# Side-chain substitutions in a minibinder against a bacterial response regulatory domain

The target was a bacterial response regulatory domain-containing protein, of which the sequence used may represent one domain.

Target sequence: MAKKILLVDDDIDTCSNIRKVLTAKGYEVIEAHSGAEALKKVLAARPNVIILDVMMEKDTTGFEVAYQIRSERPGSKYKEVRNVPIIMLTAINQVTNSRFSLDDKENFLPGVNDFLTKPVNFDSLLEKVAKYT

Starting minibinder, 73 residues: SRRRMRERLGGGNPEVLNMVLIAYYFYYRDRMTDDERDRLLALLEDPGKVEEAFELFYRIVRRIDPAFVRLFN

Predicted structure:
């Protein structure tokens, strides 16, 4: 079965461009255009990977969504999707994984697995999505 | 030290610092008081106040996770 990507961005043109590239490679793409929509759809779709915009309704919305999904609180409804890989989209062009590593491990920012910068380079997008699927 | 933490988290770029502080805000928020959460979030939602956000964040984390602060000594 096709791998499912939950694509979260309130910019419809960005979503359309990314969807076209991913569907051409055989991925099933589910879109959400807000943090609230993303939280509903992650439960319904059970995606293999989440592509998550940092800045949506608020500058804090992207990391708030990641925090909710990753919650280890006993009452969390996201328990079964807690470990779904999250790739953040950011307009900040100087972000690298090494900038956020505190001990030489490749994975270091709490709650997220990787980053892509906007405007999205489609070769980088495909490489990172394949890494986590 | 505080200076080293600021440099390491932000790399000299206030936009990077603000984004990183937002990520750690959510990482630590369950260990903050209600007042600390409200104050820090308000600062983080105003990118022009990233320096104030960092100073408050440092005081909070020094209390709740001193081992994290020591990584920058």
């Amino acid at each position: 079965m096709a791998k499912k990507i939950l694509l979260v961005d309130d910019d419809i043109d960005t979503c359309s461009n990314i969807r076209k590239v991913l569907t051409a490679k055989g991925y099933e793409v589910i879109e959400a255009h807000s943090g609230a929509e993303a939280l509903k759809k992650v439960l319904a779709a059970r995606p293999n990977v989440i592509i998550l915009d940092v800045m949506m309704e608020k500058d804090t919305t992207g990391f708030e969504v990641a925090y909710q999904i990753r919650s280890e609180r006993p009452g969390s409804k996201y328990k079964e999707v807690r470990n779904v890989p999250i790739i953040m989209l950011t307009a900040i062009n100087q972000v690298t994984n090494s900038r956020f590593s505190l001990d030489d491990k490749e994975n270091f920012l709490p709650g997220v697995n990787d980053f892509l910068t906007k405007p999205v380079n489609f070769d980088s997008l495909l490489e990172k999505v394949a890494k986590y699927t | 030290s505080r200076r080293r933490m600021r440099e390491r988290l932000g790399g000299g770029n206030p936009e990077v610092l603000n984004m990183v502080l937002i990520a750690y805000y959510f990482y630590y928020r369950d260990r903050m008081t209600d007042d600390e959460r409200d104050r820090l979030l308000a600062l983080l939602e105003d990118p022009g106040k990233v320096e104030e956000a960092f100073e408050l964040f440092y005081r909070i984390v020094r209390r709740i996770d001193p081992a994290f602060v020591r990584l920058f000594n």

The site spanned helices, strands and loops of the target. It combined nonpolar residues, including Val54, Phe63, Ile92, Val95 and Leu109, with polar ones such as Lys58, Tyr67 and Gln94. The starting binder met it mainly through helix 2.

All structures were computer models, and effects on binding were predicted from them rather than measured. Each trial made one substitution in the current lead, the best design up to that point.

## Trial 1: Ala23→His

Ala23, in binder helix 2, lay against target Phe63 and Leu109. Binding under Ala23→His was predicted to be impaired, and the starting design remained the current lead. The variant could not be placed reliably on the target, but a larger, polar ring probably suited this nonpolar spot poorly.

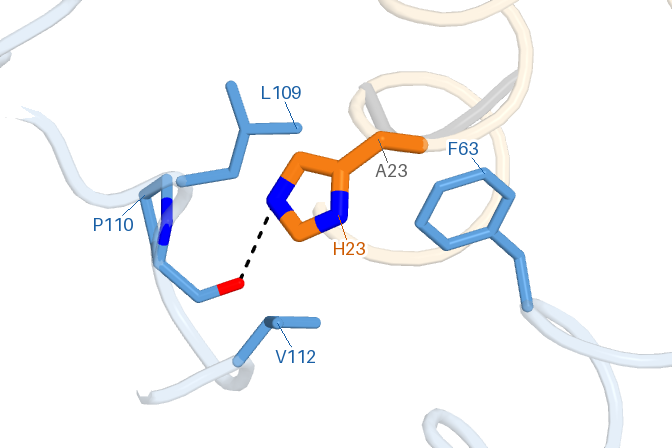
Ala23→His, with the old side chain in gray, the new one in orange, and target Phe63, Leu109, Pro110 and Val112 in blue. Each close-up shows one of several predicted models, with close polar atoms joined by dashes; the text follows the consensus of the predictions, so the two can differ.

## Trial 2: Glu15→Arg

Binder Glu15, early in helix 2, touched target Ile92. The Glu15→Arg variant was predicted to be a stronger binder than the current lead and replaced it. Arg15 still touched Ile92, while binder Leu41 gained target Thr60 and binder Tyr24 lost target Leu109. A positive charge may have been more compatible with nearby target Asp59, although no salt bridge appeared.

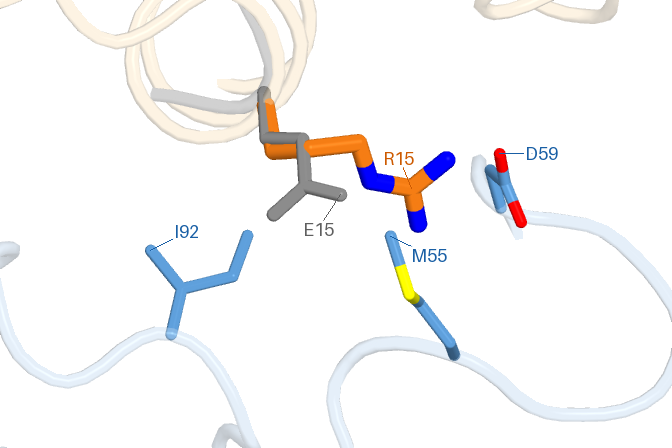
Glu15→Arg beside target Met55, Asp59 and Ile92.

## Trial 3: Met19→Trp

Met19, in binder helix 2, sat among target Val54, Phe63, Ile92 and Val95. When Met19→Trp was evaluated, the modelled binder was looser than the current lead and was set aside. Tryptophan kept those neighbours and added target Phe100 and Phe115, but binder Tyr24 lost target Pro110. The bulky ring may have disturbed the seating of the helix despite its wider reach.

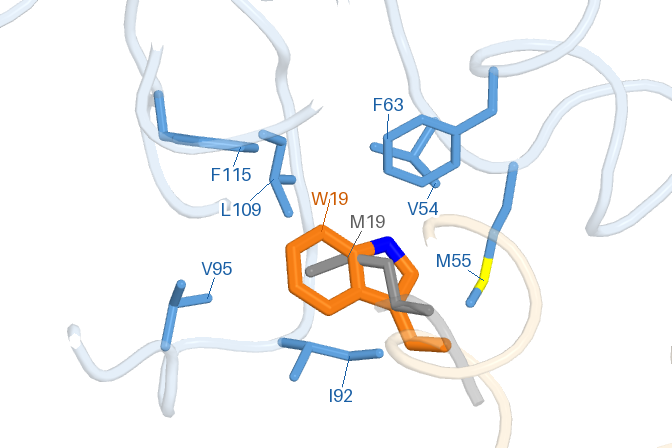
Met19→Trp among target Val54, Phe63, Ile92, Val95 and Phe115.

## Trial 4: Met19→Tyr

Tyrosine next replaced binder Met19 in the same nonpolar pocket. The likely effect was weaker predicted binding, so methionine stayed. Tyr19 added target Met55 and Thr90, and binder Leu9 and Leu71 reached target Phe100 and Leu102, respectively. As with tryptophan, a rigid ring probably fitted less well than a flexible chain.

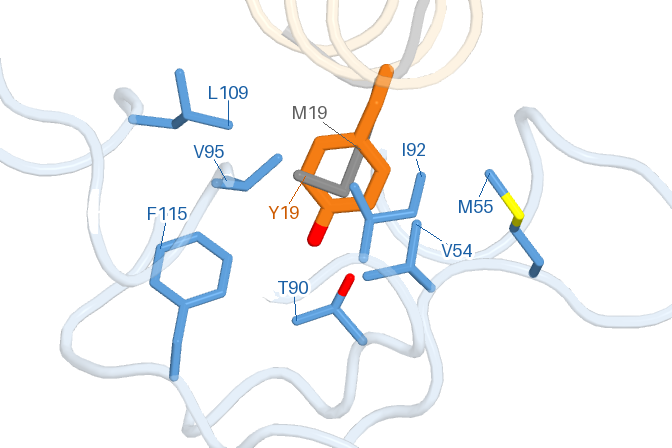
Met19→Tyr among target Val54, Met55, Thr90, Ile92 and Val95.

## Trial 5: Val16→Leu

Val16, in binder helix 2, contacted target Ile92 and Gln94. Scoring Val16→Leu suggested better binding in the model, and the substitution was carried forward. Leucine kept these contacts and extended to target Val95, so its extra length plausibly covered more of the nonpolar surface.

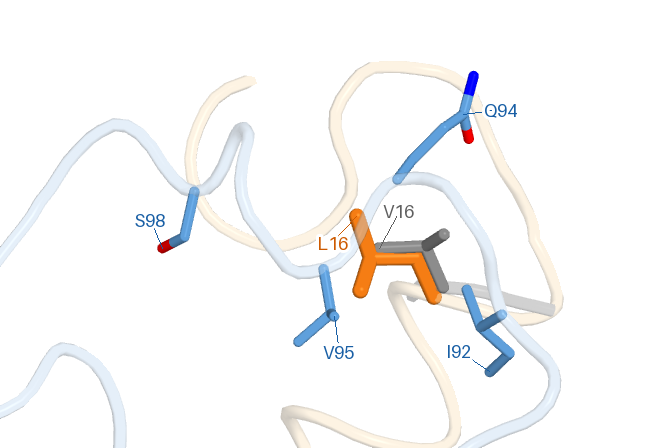
Val16→Leu beside target Ile92, Gln94, Val95 and Ser98.

## Trial 6: Arg8→Gln

Arg8, in binder helix 1, formed a hydrogen bond with the backbone of target Arg99. Arg8→Gln was computed to be roughly affinity-neutral, and the current lead was retained. Glutamine rested against target Phe100 instead, and binder Tyr24 lost target Leu102. Either the hydrogen bond contributed little or the new contact compensated.

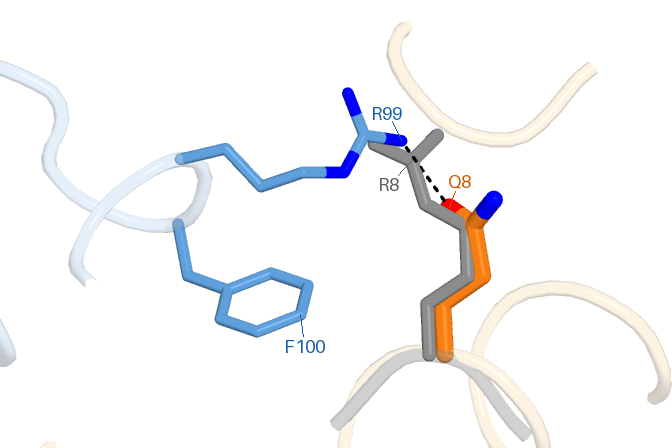
Arg8→Gln beside target Arg99 and Phe100.

## Trial 7: Met19→Arg

Binder Met19 was still surrounded by target Val54, Phe63, Ile92 and Val95. Predicted binding under Met19→Arg was severely impaired, and the substitution was dropped. No dependable bound arrangement emerged. Burying a charge among nonpolar side chains is costly, which probably accounted for the size of the loss.

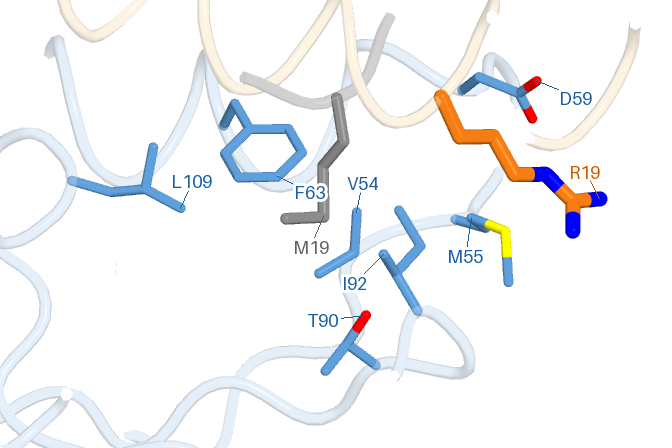
Met19→Arg among target Val54, Asp59, Phe63 and Ile92.

## Trial 8: Ala23→Phe

Phenylalanine replaced binder Ala23, whose methyl group met target Phe63 and Leu109. This variant was predicted to be a weaker binder than the current lead and was not kept. The ring added target Pro110, but binder Val20 lost Leu109 and binder Tyr24 lost Pro110. Together with the histidine result, this suggested that position 23 had little room for a ring of either polarity.

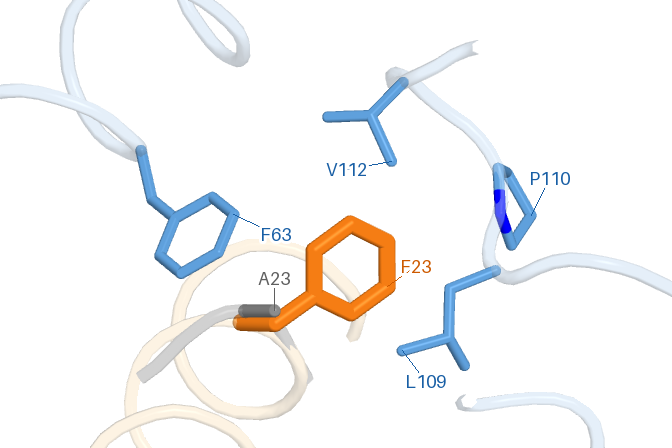
Ala23→Phe beside target Phe63, Leu109, Pro110 and Val112.

## Trial 9: Leu71→Arg

Leu71, in binder helix 5, had no consistent contact with the target. Evaluation of Leu71→Arg gave a binder predicted to be tighter, which became the current lead. Arg71 lay against target Leu102, and binder Tyr24 exchanged Leu102 for target Leu109. Arginine's long chain may have supplied nonpolar contact while bringing positive charge near target Glu106, though no salt bridge was seen.

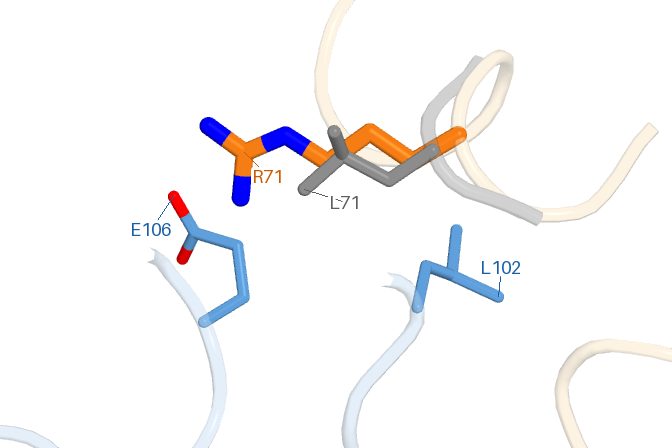
Leu71→Arg beside target Leu102 and Glu106.

## Trial 10: Phe26→Leu

Phe26, in binder helix 2, rested on a target helix at Thr60, Phe63, Glu64 and Tyr67. The expected effect of Phe26→Leu was much weaker binding, so phenylalanine was retained. The variant's position on the target was uncertain. Leucine is also hydrophobic, which suggested that the ring's size and flat shape mattered here.

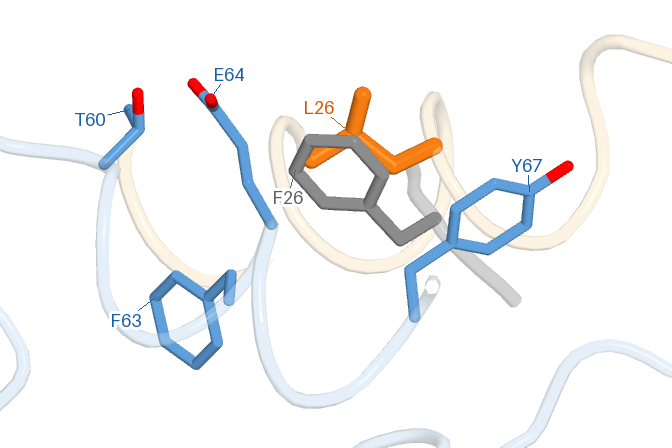
Phe26→Leu against target Thr60, Phe63, Glu64 and Tyr67.

## Trial 11: Leu9→Asn

Leu9, in binder helix 1, only grazed target Phe100. Scoring Leu9→Asn pointed to far poorer predicted binding, and it was discarded. Asn9 made no lasting target contact, and the binder shifted: its Leu16 gained target Val95 and Thr96, its Leu17 gained Phe100, and its Tyr24 lost Leu109. These contacts did not explain so large a loss; leucine may have supported the binder's own fold.

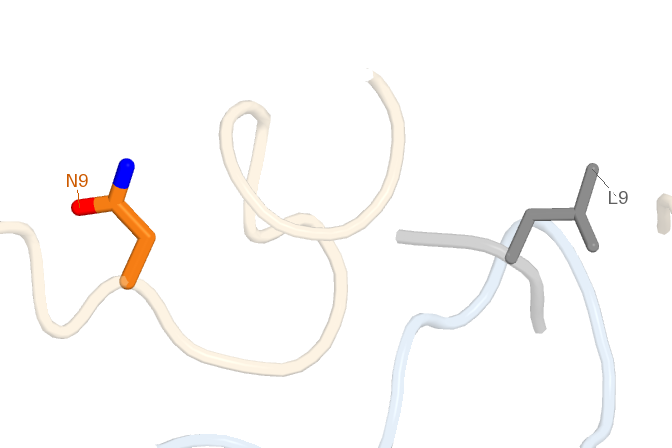
Leu9→Asn, with the old binder laid onto the new pose and no target residue near enough to draw.

## Trial 12: Phe26→Gln

Glutamine replaced binder Phe26, which covered target Thr60, Phe63, Glu64 and Tyr67. The substitution was computed to be strongly affinity-reducing and was rejected. As with leucine, the complex could not be modelled with confidence. The two results were consistent with a need for a broad aromatic face near target Phe63 and Tyr67.

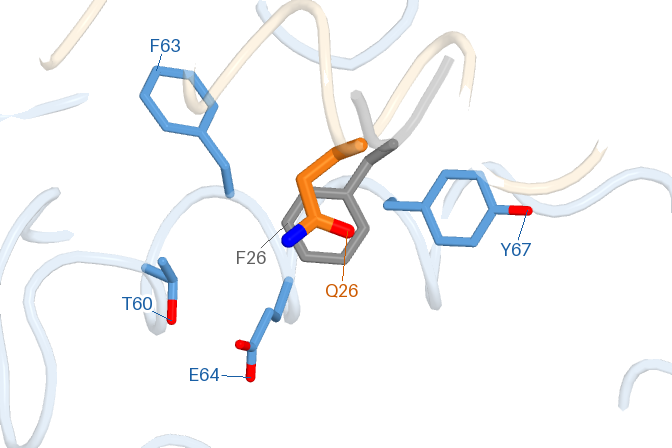
Phe26→Gln against target Thr60, Phe63, Glu64 and Tyr67.

## Trial 13: Met19→His

In the current lead, binder Met19 touched target Val54, Phe63, Ile92, Val95 and Phe115. Binding under Met19→His was predicted to be greatly impaired, and methionine again stayed. Histidine formed a hydrogen bond to target Thr90 and touched Val54, Met55 and Ile92, but gave up Phe63, Val95 and Phe115. Binder Phe26 also lost target Thr60. The hydrogen bond apparently could not repay the lost nonpolar contact.

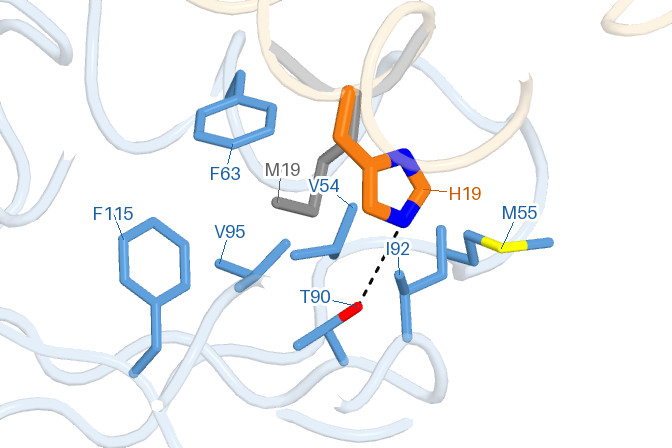
Met19→His among target Val54, Met55, Phe63, Thr90 and Ile92.

## Trial 14: Arg71→Phe

Binder Arg71 adjoined target Leu102. The Arg71→Phe variant was modelled as a weaker binder than the current lead, so arginine remained. Phenylalanine also reached Leu102, while binder Tyr24 lost target Leu109. Touching Leu102 therefore seemed insufficient, and arginine's advantage over both leucine and phenylalanine may have come from its charge or flexibility.

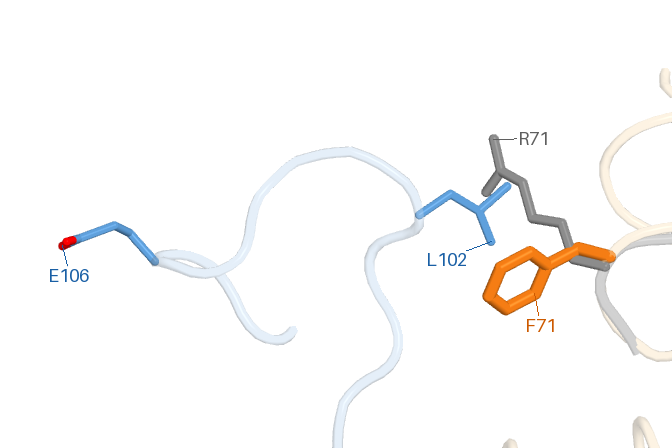
Arg71→Phe beside target Leu102 and Glu106.

## Trial 15: Tyr24→Leu

Tyr24, in binder helix 2, lay along a target loop at Leu109 and Pro110. When Tyr24→Leu was evaluated, the resulting binder was predicted to be looser and was not adopted. Leucine touched target Phe108 instead, and binder Val20 lost Leu109. Binder Leu16 gained target Arg99, and binder Arg71 formed a hydrogen bond to the backbone of target Leu102. These gains apparently did not offset the reduced coverage of Leu109 and Pro110.

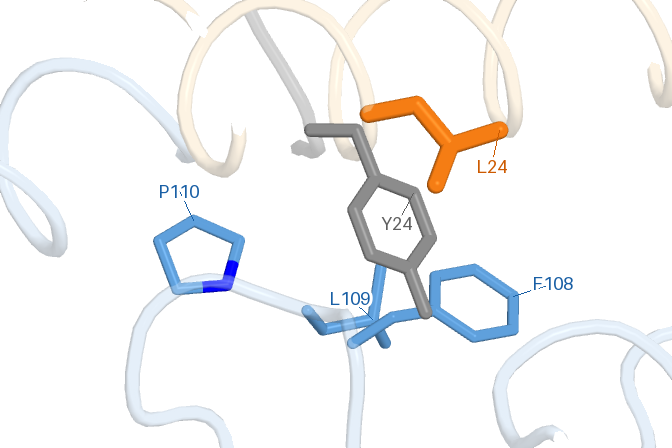
Tyr24→Leu beside target Phe108, Leu109 and Pro110.

## Trial 16: Arg29→Met

Arg29, late in binder helix 2, leaned against target Tyr67 and formed a hydrogen bond with it. The expected effect of Arg29→Met was weaker binding, and arginine was kept. Methionine made no persistent target contact, and binder Asp30 also lost its hydrogen bond to Tyr67, although binder Tyr27 now touched that residue. Arginine probably helped organise a polar network that methionine could not sustain.

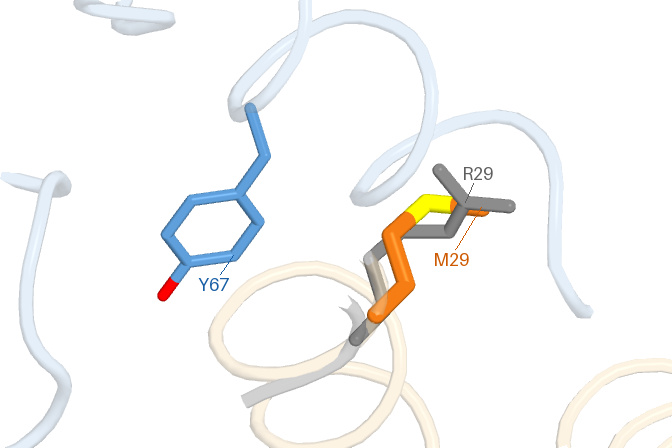
Arg29→Met beside target Tyr67.

## Trial 17: Leu16→Ile

Binder Leu16 contacted target Ile92 and Gln94 in the current lead. Scoring Leu16→Ile suggested poorer binding in the model, so leucine stayed. Isoleucine had the same partners, while binder Tyr24 lost target Leu109. The local contacts did not explain the difference. Isoleucine and valine both branch close to the backbone, which may have suited this helical position less well.

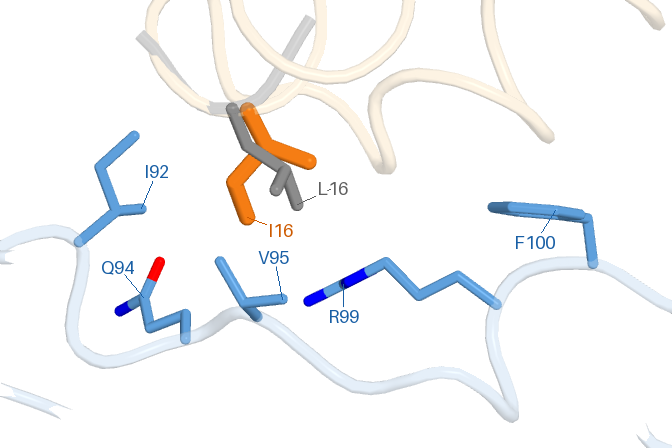
Leu16→Ile beside target Ile92, Gln94, Val95, Arg99 and Phe100.

## The final design

The best design carried Glu15→Arg, Val16→Leu and Leu71→Arg. It was predicted to bind far better than the starting design, and its interface was modelled with confidence.

Final sequence: SRRRMRERLGGGNPRLLNMVLIAYYFYYRDRMTDDERDRLLALLEDPGKVEEAFELFYRIVRRIDPAFVRRFN

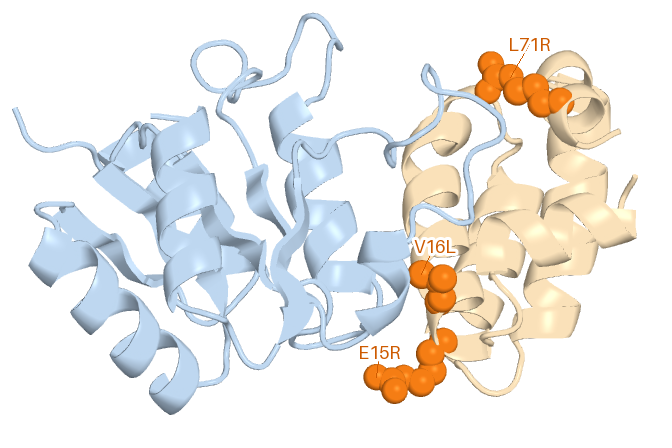
The final complex, with the target in pale blue, the binder in pale orange and the side chains that differ from the start as orange spheres.

## What the predictions favoured

Binder helix 2 carried most of the interface. The predictions favoured flexible, nonpolar methionine at position 19, in the target pocket around Val54, Phe63 and Ile92, and aromatic phenylalanine at 26, against target Phe63 and Tyr67. Around these, they preferred leucine at 16, small alanine at 23, tyrosine at 24 beside target Leu109 and Pro110, and hydrogen-bonding arginine at 29. Arginine was also favoured at binder positions 15 and 71, both near acidic target residues.

The changes most worth avoiding were arginine or histidine at binder position 19, loss of the ring at 26, and asparagine in place of Leu9, all of which brought large predicted losses. Bulky aromatics at 19 and 23 were also disfavoured even when they touched more of the target, suggesting that fit mattered more than added contact.